# Substitutions in a minibinder against a Caulobacter surface-adhesin protein E-like domain

The target was a surface-adhesin protein E-like domain-containing protein from an unclassified Caulobacter.

Target sequence: MLALILMLQTAPIQDAPSPVDPVTVSPEKPATKPMPLWAEKVQPRDWPFIGGVEDRSILVFAKTAATPAGSPYQQVWIRHEYKAVQTDAADGVALAPYRSEKLVEEVDCARQLFRRLKAYRHSDNNLEGQAQALGFTEAAWTAPEPDTFDATIVRDACL

Starting minibinder: MKKKEEARRAFGKFLKNMLKKHGKVDEASQKFFAEFYLMDEKDEKLKKELRKLAEEIYKEYLKKQ

All structures and changes in binding described here came from computation, and none was measured.

## 1. F32M and D40Q

In the starting binder, F32 on helix 2 lay against target M35, P44, F49, L59 and F61, while loop residue D40 formed a salt bridge with target R56. The F32M/D40Q mutant was a poorer predicted binder, so the starting design remained the current lead. No reliable complex emerged. Losing either the aromatic ring or the charge pair could have been responsible.

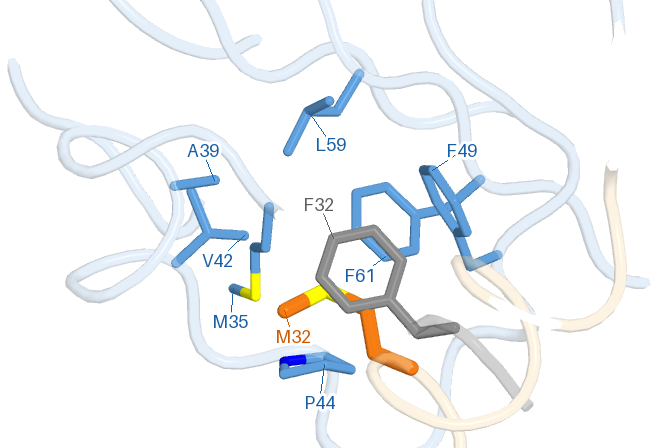
F32M, with the old side chain in gray, the new in orange, and target residues including M35, F49 and F61 in blue. Dashes in these pictures mark polar contacts in a single prediction; the discussion ignores those that don't recur across predictions.

## 2. F32I and M39W

F32I altered the same hydrophobic contact, and M39W replaced a helix 2 methionine that rested on target F49, G52 and R56. The predicted effect was strongly negative, and the binder's placement was uncertain. Isoleucine may have underfilled the space left by phenylalanine, or tryptophan may have been too bulky beside G52.

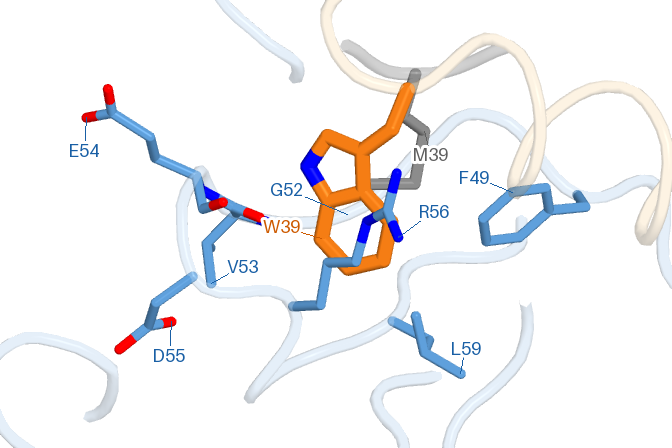
M39W superimposed on the earlier pose, near target F49, G52 and R56.

## 3. N17E and F36G

N17E changed a helix 1 residue with no persistent target contact. F36G removed a helix 2 ring that touched target M35, P36, F49, R56 and L59. By the model, this mutant was much less likely to bind, and it lacked a dependable pose. F36G was the likelier cause, since glycine offers no side chain for packing and tends to destabilize helices.

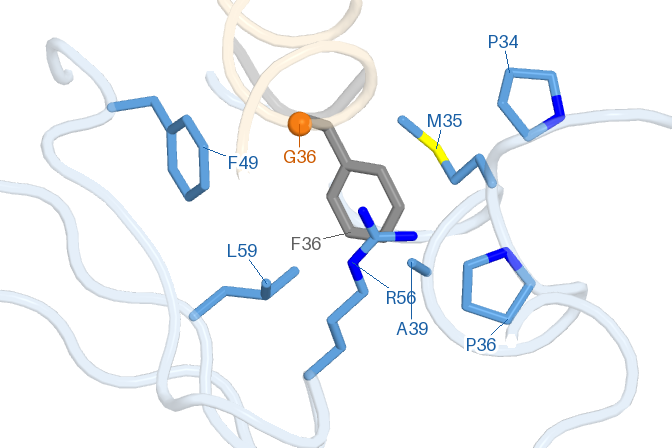
F36G superimposed on the earlier pose, near target M35, P36, R56 and L59.

## 4. F33V and M39Y

This mutant combined F33V, at a residue that only grazed target M35, with M39Y, facing target F49, G52 and R56. It was a far poorer predicted binder, with no trustworthy contacts to inspect. A rigid ring may have fitted badly where methionine could bend, although F33 might also have supported the binder's own fold.

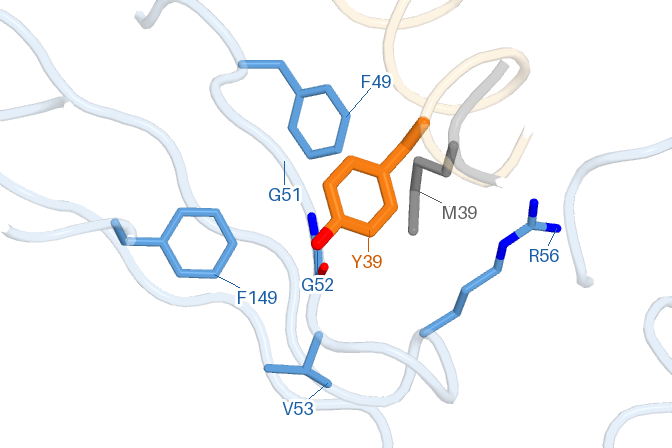
M39Y superimposed on the earlier pose, near target F49, G51, G52 and R56.

## 5. K21I and F32L

K21I replaced a helix 1 lysine paired with target E40, and F32L replaced the ring beside target F49 and F61. Together they had a large negative predicted effect. The model could not place the binder reliably, leaving both the lost charge and the lost ring as possible causes.

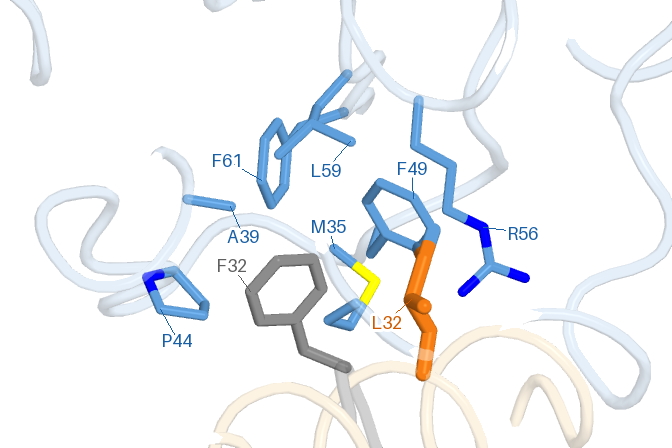
F32L among target M35, P44, F49, L59 and F61.

## 6. A28Y and F36Y

A28Y and F36Y placed two tyrosines on helix 2. Binder A28 had scarcely reached target P44 and R45, whereas F36 lay against M35, P36, F49, R56 and L59. The mutant was a better predicted binder and became the current lead.

Binder Y28 now lay along target R45, D46, W47 and P48, while Y36 kept the partners of the phenylalanine. The added surface covered by Y28 plausibly explained the gain, though neither substitution was tested alone.

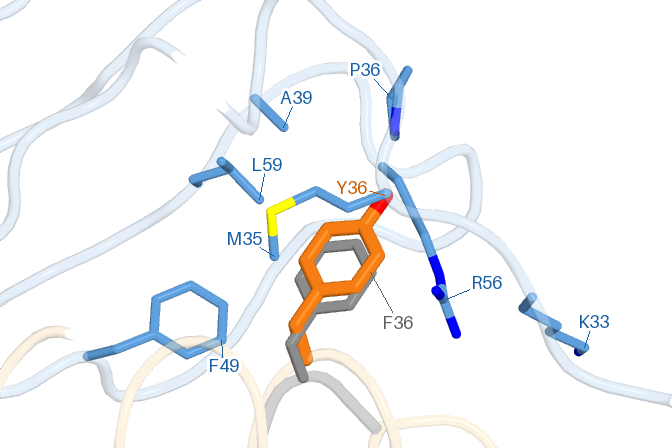
F36Y among target M35, P36, F49, R56 and L59.

## 7. F32L and E35A

In the current lead, F32 touched target M35, V42, P44, F49, L59 and F61, and E35, one helical turn away, also leaned on F49. With F32L and E35A, the design was much less likely to bind, by the model. Its pose was unresolved, but both substitutions probably reduced packing around target F49.

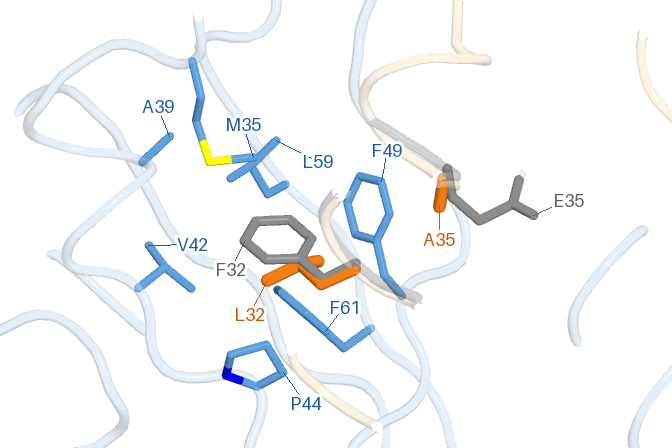
F32L and E35A superimposed on the earlier pose, near target M35, P44, F49 and F61.

## 8. Y28K and M39T

Y28K replaced the ring lying along target R45 to P48, and M39T shortened the side chain that reached target F49, G52 and R56. The predicted effect was negative.

The binder shifted. Its K28 touched only target D46, forming a salt bridge, and T39 retained only R56. Elsewhere, binder F14 and M18 met target M35, and M18 also reached E40. These additions apparently did not make up for the broader packing of tyrosine and methionine.

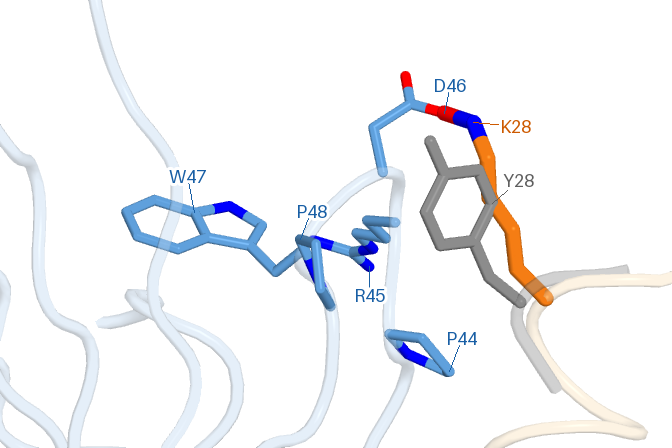
Y28K beside target P44, R45, D46, W47 and P48.

## 9. K13E and D26N

K13E on helix 1 and D26N in the loop before helix 2 changed residues that had no lasting contact with the target. By the model, the mutant was more likely to bind, and both substitutions entered the current lead.

Binder N26 formed a hydrogen bond to the backbone of target R45, while E13 remained unengaged. Binder Y36 gained contact with target A39, and K21 lost its salt bridge to target E40. Unlike aspartate, asparagine has a side chain that can donate a hydrogen bond, which may have helped, but a contribution from K13E could not be excluded.

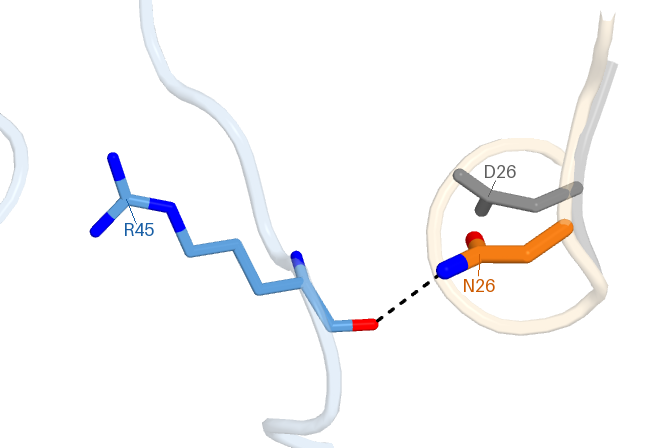
D26N beside target R45.

## 10. E6D and F32E

E6D shortened a helix 1 residue that brushed target T32, and F32E replaced the ring among target M35, V42, P44, F49, L59 and F61. The result was a much poorer predicted binder with no settled pose. The cost of burying a carboxylate among nonpolar side chains was the likeliest reason.

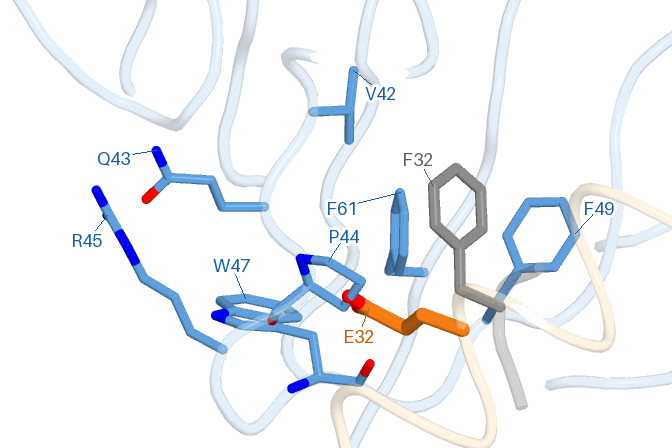
F32E superimposed on the earlier pose, near target V42, P44, F49 and F61.

## 11. M39D

M39D alone replaced the methionine against target F49, G52 and R56. Its predicted effect was strongly negative, and no dependable complex was obtained. Although aspartate might in principle have paired with R56, it was probably too short and polar to cover F49 and the neighboring backbone.

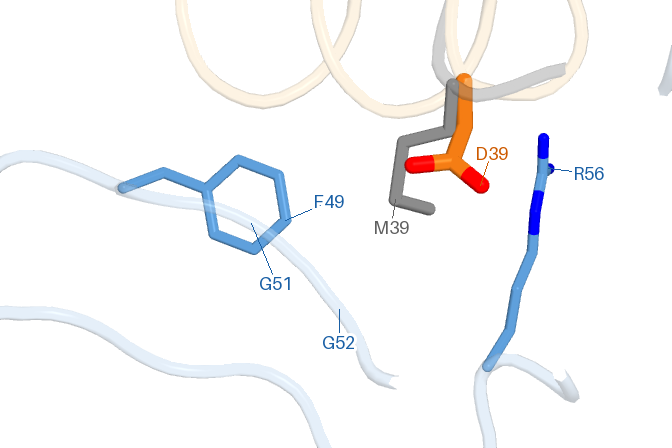
M39D superimposed on the earlier pose, near target F49, G51, G52 and R56.

## 12. F32L

F32L was next made by itself, at the hydrophobic patch around target F49, L59 and F61. The model found this mutant far less likely to bind and gave it no reliable placement. F32L could thus have sufficed for the losses in mutants 5 and 7. Hydrophobicity alone seemed inadequate without the size and flat shape of the ring.

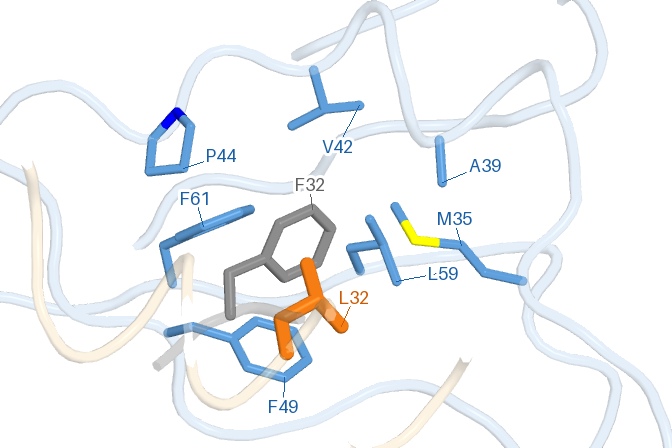
F32L among target M35, V42, P44, F49, L59 and F61.

## 13. E6Y and Y36A

E6Y changed the residue in marginal contact with target T32. Y36A truncated a residue that touched target M35, P36, A39, R56 and L59 and shared a backbone hydrogen bond with R56. This was a far poorer predicted binder, and its contacts were uncertain. Removing the ring at 36 probably left a gap that a peripheral tyrosine could not offset.

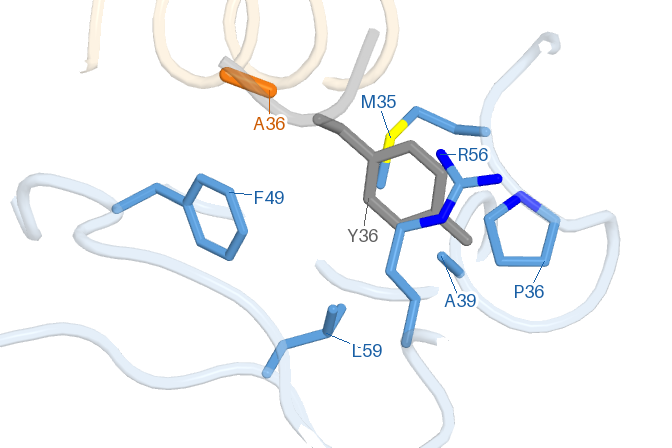
Y36A among target M35, P36, A39, R56 and L59.

## 14. M39V

M39V put a short, branched hydrophobic residue in place of the methionine touching target F49, G52 and R56. A large negative predicted effect followed, without a well-defined pose. Valine likely lacked the reach of methionine, and it is also less suited to a helix.

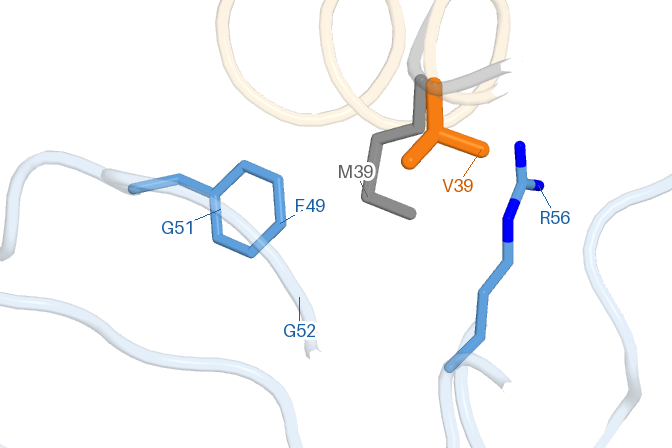
M39V superimposed on the earlier pose, near target F49, G51, G52 and R56.

## 15. F32Y and E35R

F32Y added a hydroxyl to the ring in the target's hydrophobic patch, and E35R reversed the charge of a residue resting on target F49. The mutant was less likely to bind than the current lead, by the model.

Binder Y32 kept the ring's contacts and hydrogen-bonded to the backbone of target A39. Binder R35 still touched target F49 and hydrogen-bonded to its backbone. These contacts did not explain the decline, though removing water from the new polar groups may have cost more than the bonds returned.

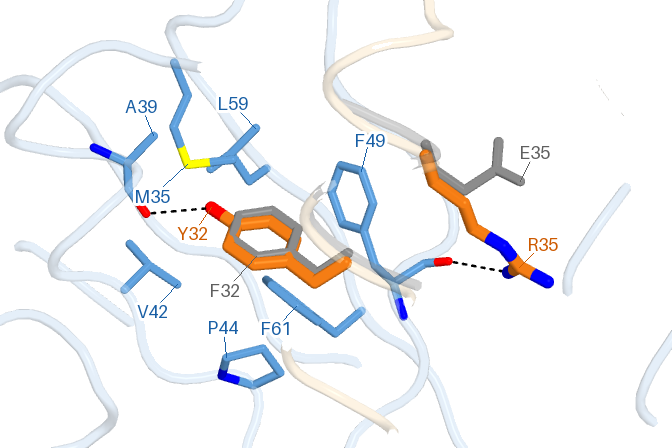
F32Y and E35R near target M35, A39, F49 and F61.

## 16. H22Q

H22Q changed a loop residue just after helix 1 that had no consistent target partner. The predicted effect was positive, and the mutant became the current lead.

Binder Q22 hydrogen-bonded to the backbone of target E40. Binder F14 and M18 came against target M35, with M18 also touching E40. The flexible amide may have secured the loop and helped helix 1 settle onto the target.

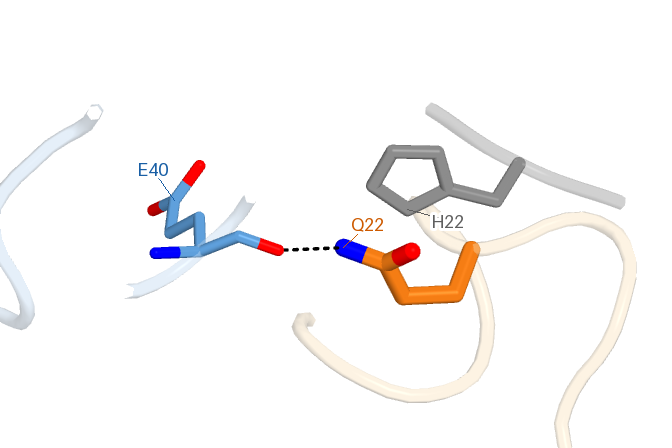
H22Q beside target E40, with the earlier binder superimposed on the new pose.

## 17. Y36A

Y36A alone removed the ring contacting target M35, P36, A39, R56 and L59. The mutant was a much poorer predicted binder. Binder A36 reached only target M35, and binder M39 lost a contact with target G51. The ring thus appeared to supply packing and help seat its neighbor, and its removal could have accounted for mutant 13.

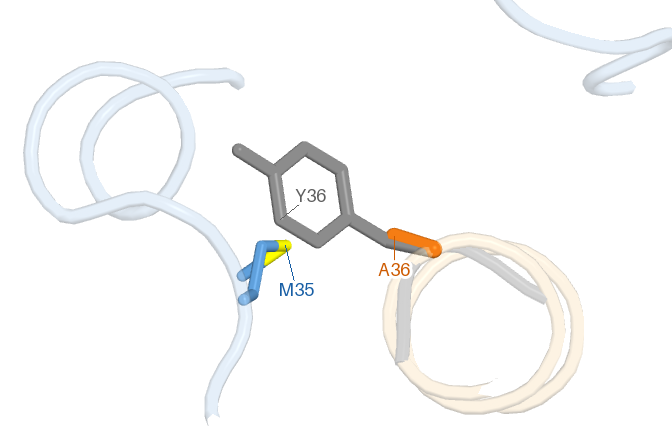
Y36A beside target M35, with the earlier binder superimposed on the new pose.

## Final design and predicted preferences

Mutant 16 was the best design overall. It carried K13E, H22Q, D26N, A28Y and F36Y, and was a far better predicted binder than the starting design, with a confidently modelled interface.

Final sequence: MKKKEEARRAFGEFLKNMLKKQGKVNEYSQKFFAEYYLMDEKDEKLKKELRKLAEEIYKEYLKKQ

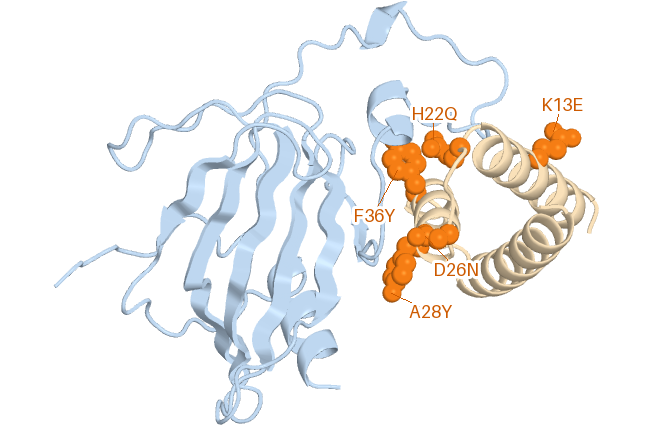
The final complex, with the target in pale blue, the binder in pale orange, and side chains that differ from the start as orange spheres.

The predictions favored a hydrophobic face on binder helix 2, built on positions 32, 36 and 39. Phenylalanine at 32 suited the patch formed by target M35, V42, P44, F49, L59 and F61. Position 36 called for an aromatic ring over target M35, P36 and R56, and position 39 for the long, flexible methionine across target F49, G51 and G52. Tyrosine at 28 extended this face along target R45 to P48.

Around that core, the favored design had loop amides, Q22 and N26, bonded to the target backbone at E40 and R45. Binder F14, M18 and F33 covered target M35, and E35 rested on target F49. Binder D40 paired with target K33 and R56, and the salt bridge from K21 to target E40 was again present.

The predictions disfavored leucine at 32, alanine at 36, and aspartate or valine at 39, each tested alone. Every other replacement of F32 or M39, larger residues included, also fared worse, though always alongside a second substitution. Overall, they favored preserving the aromatic and methionine core and adding hydrogen bonds from the loop at its edge.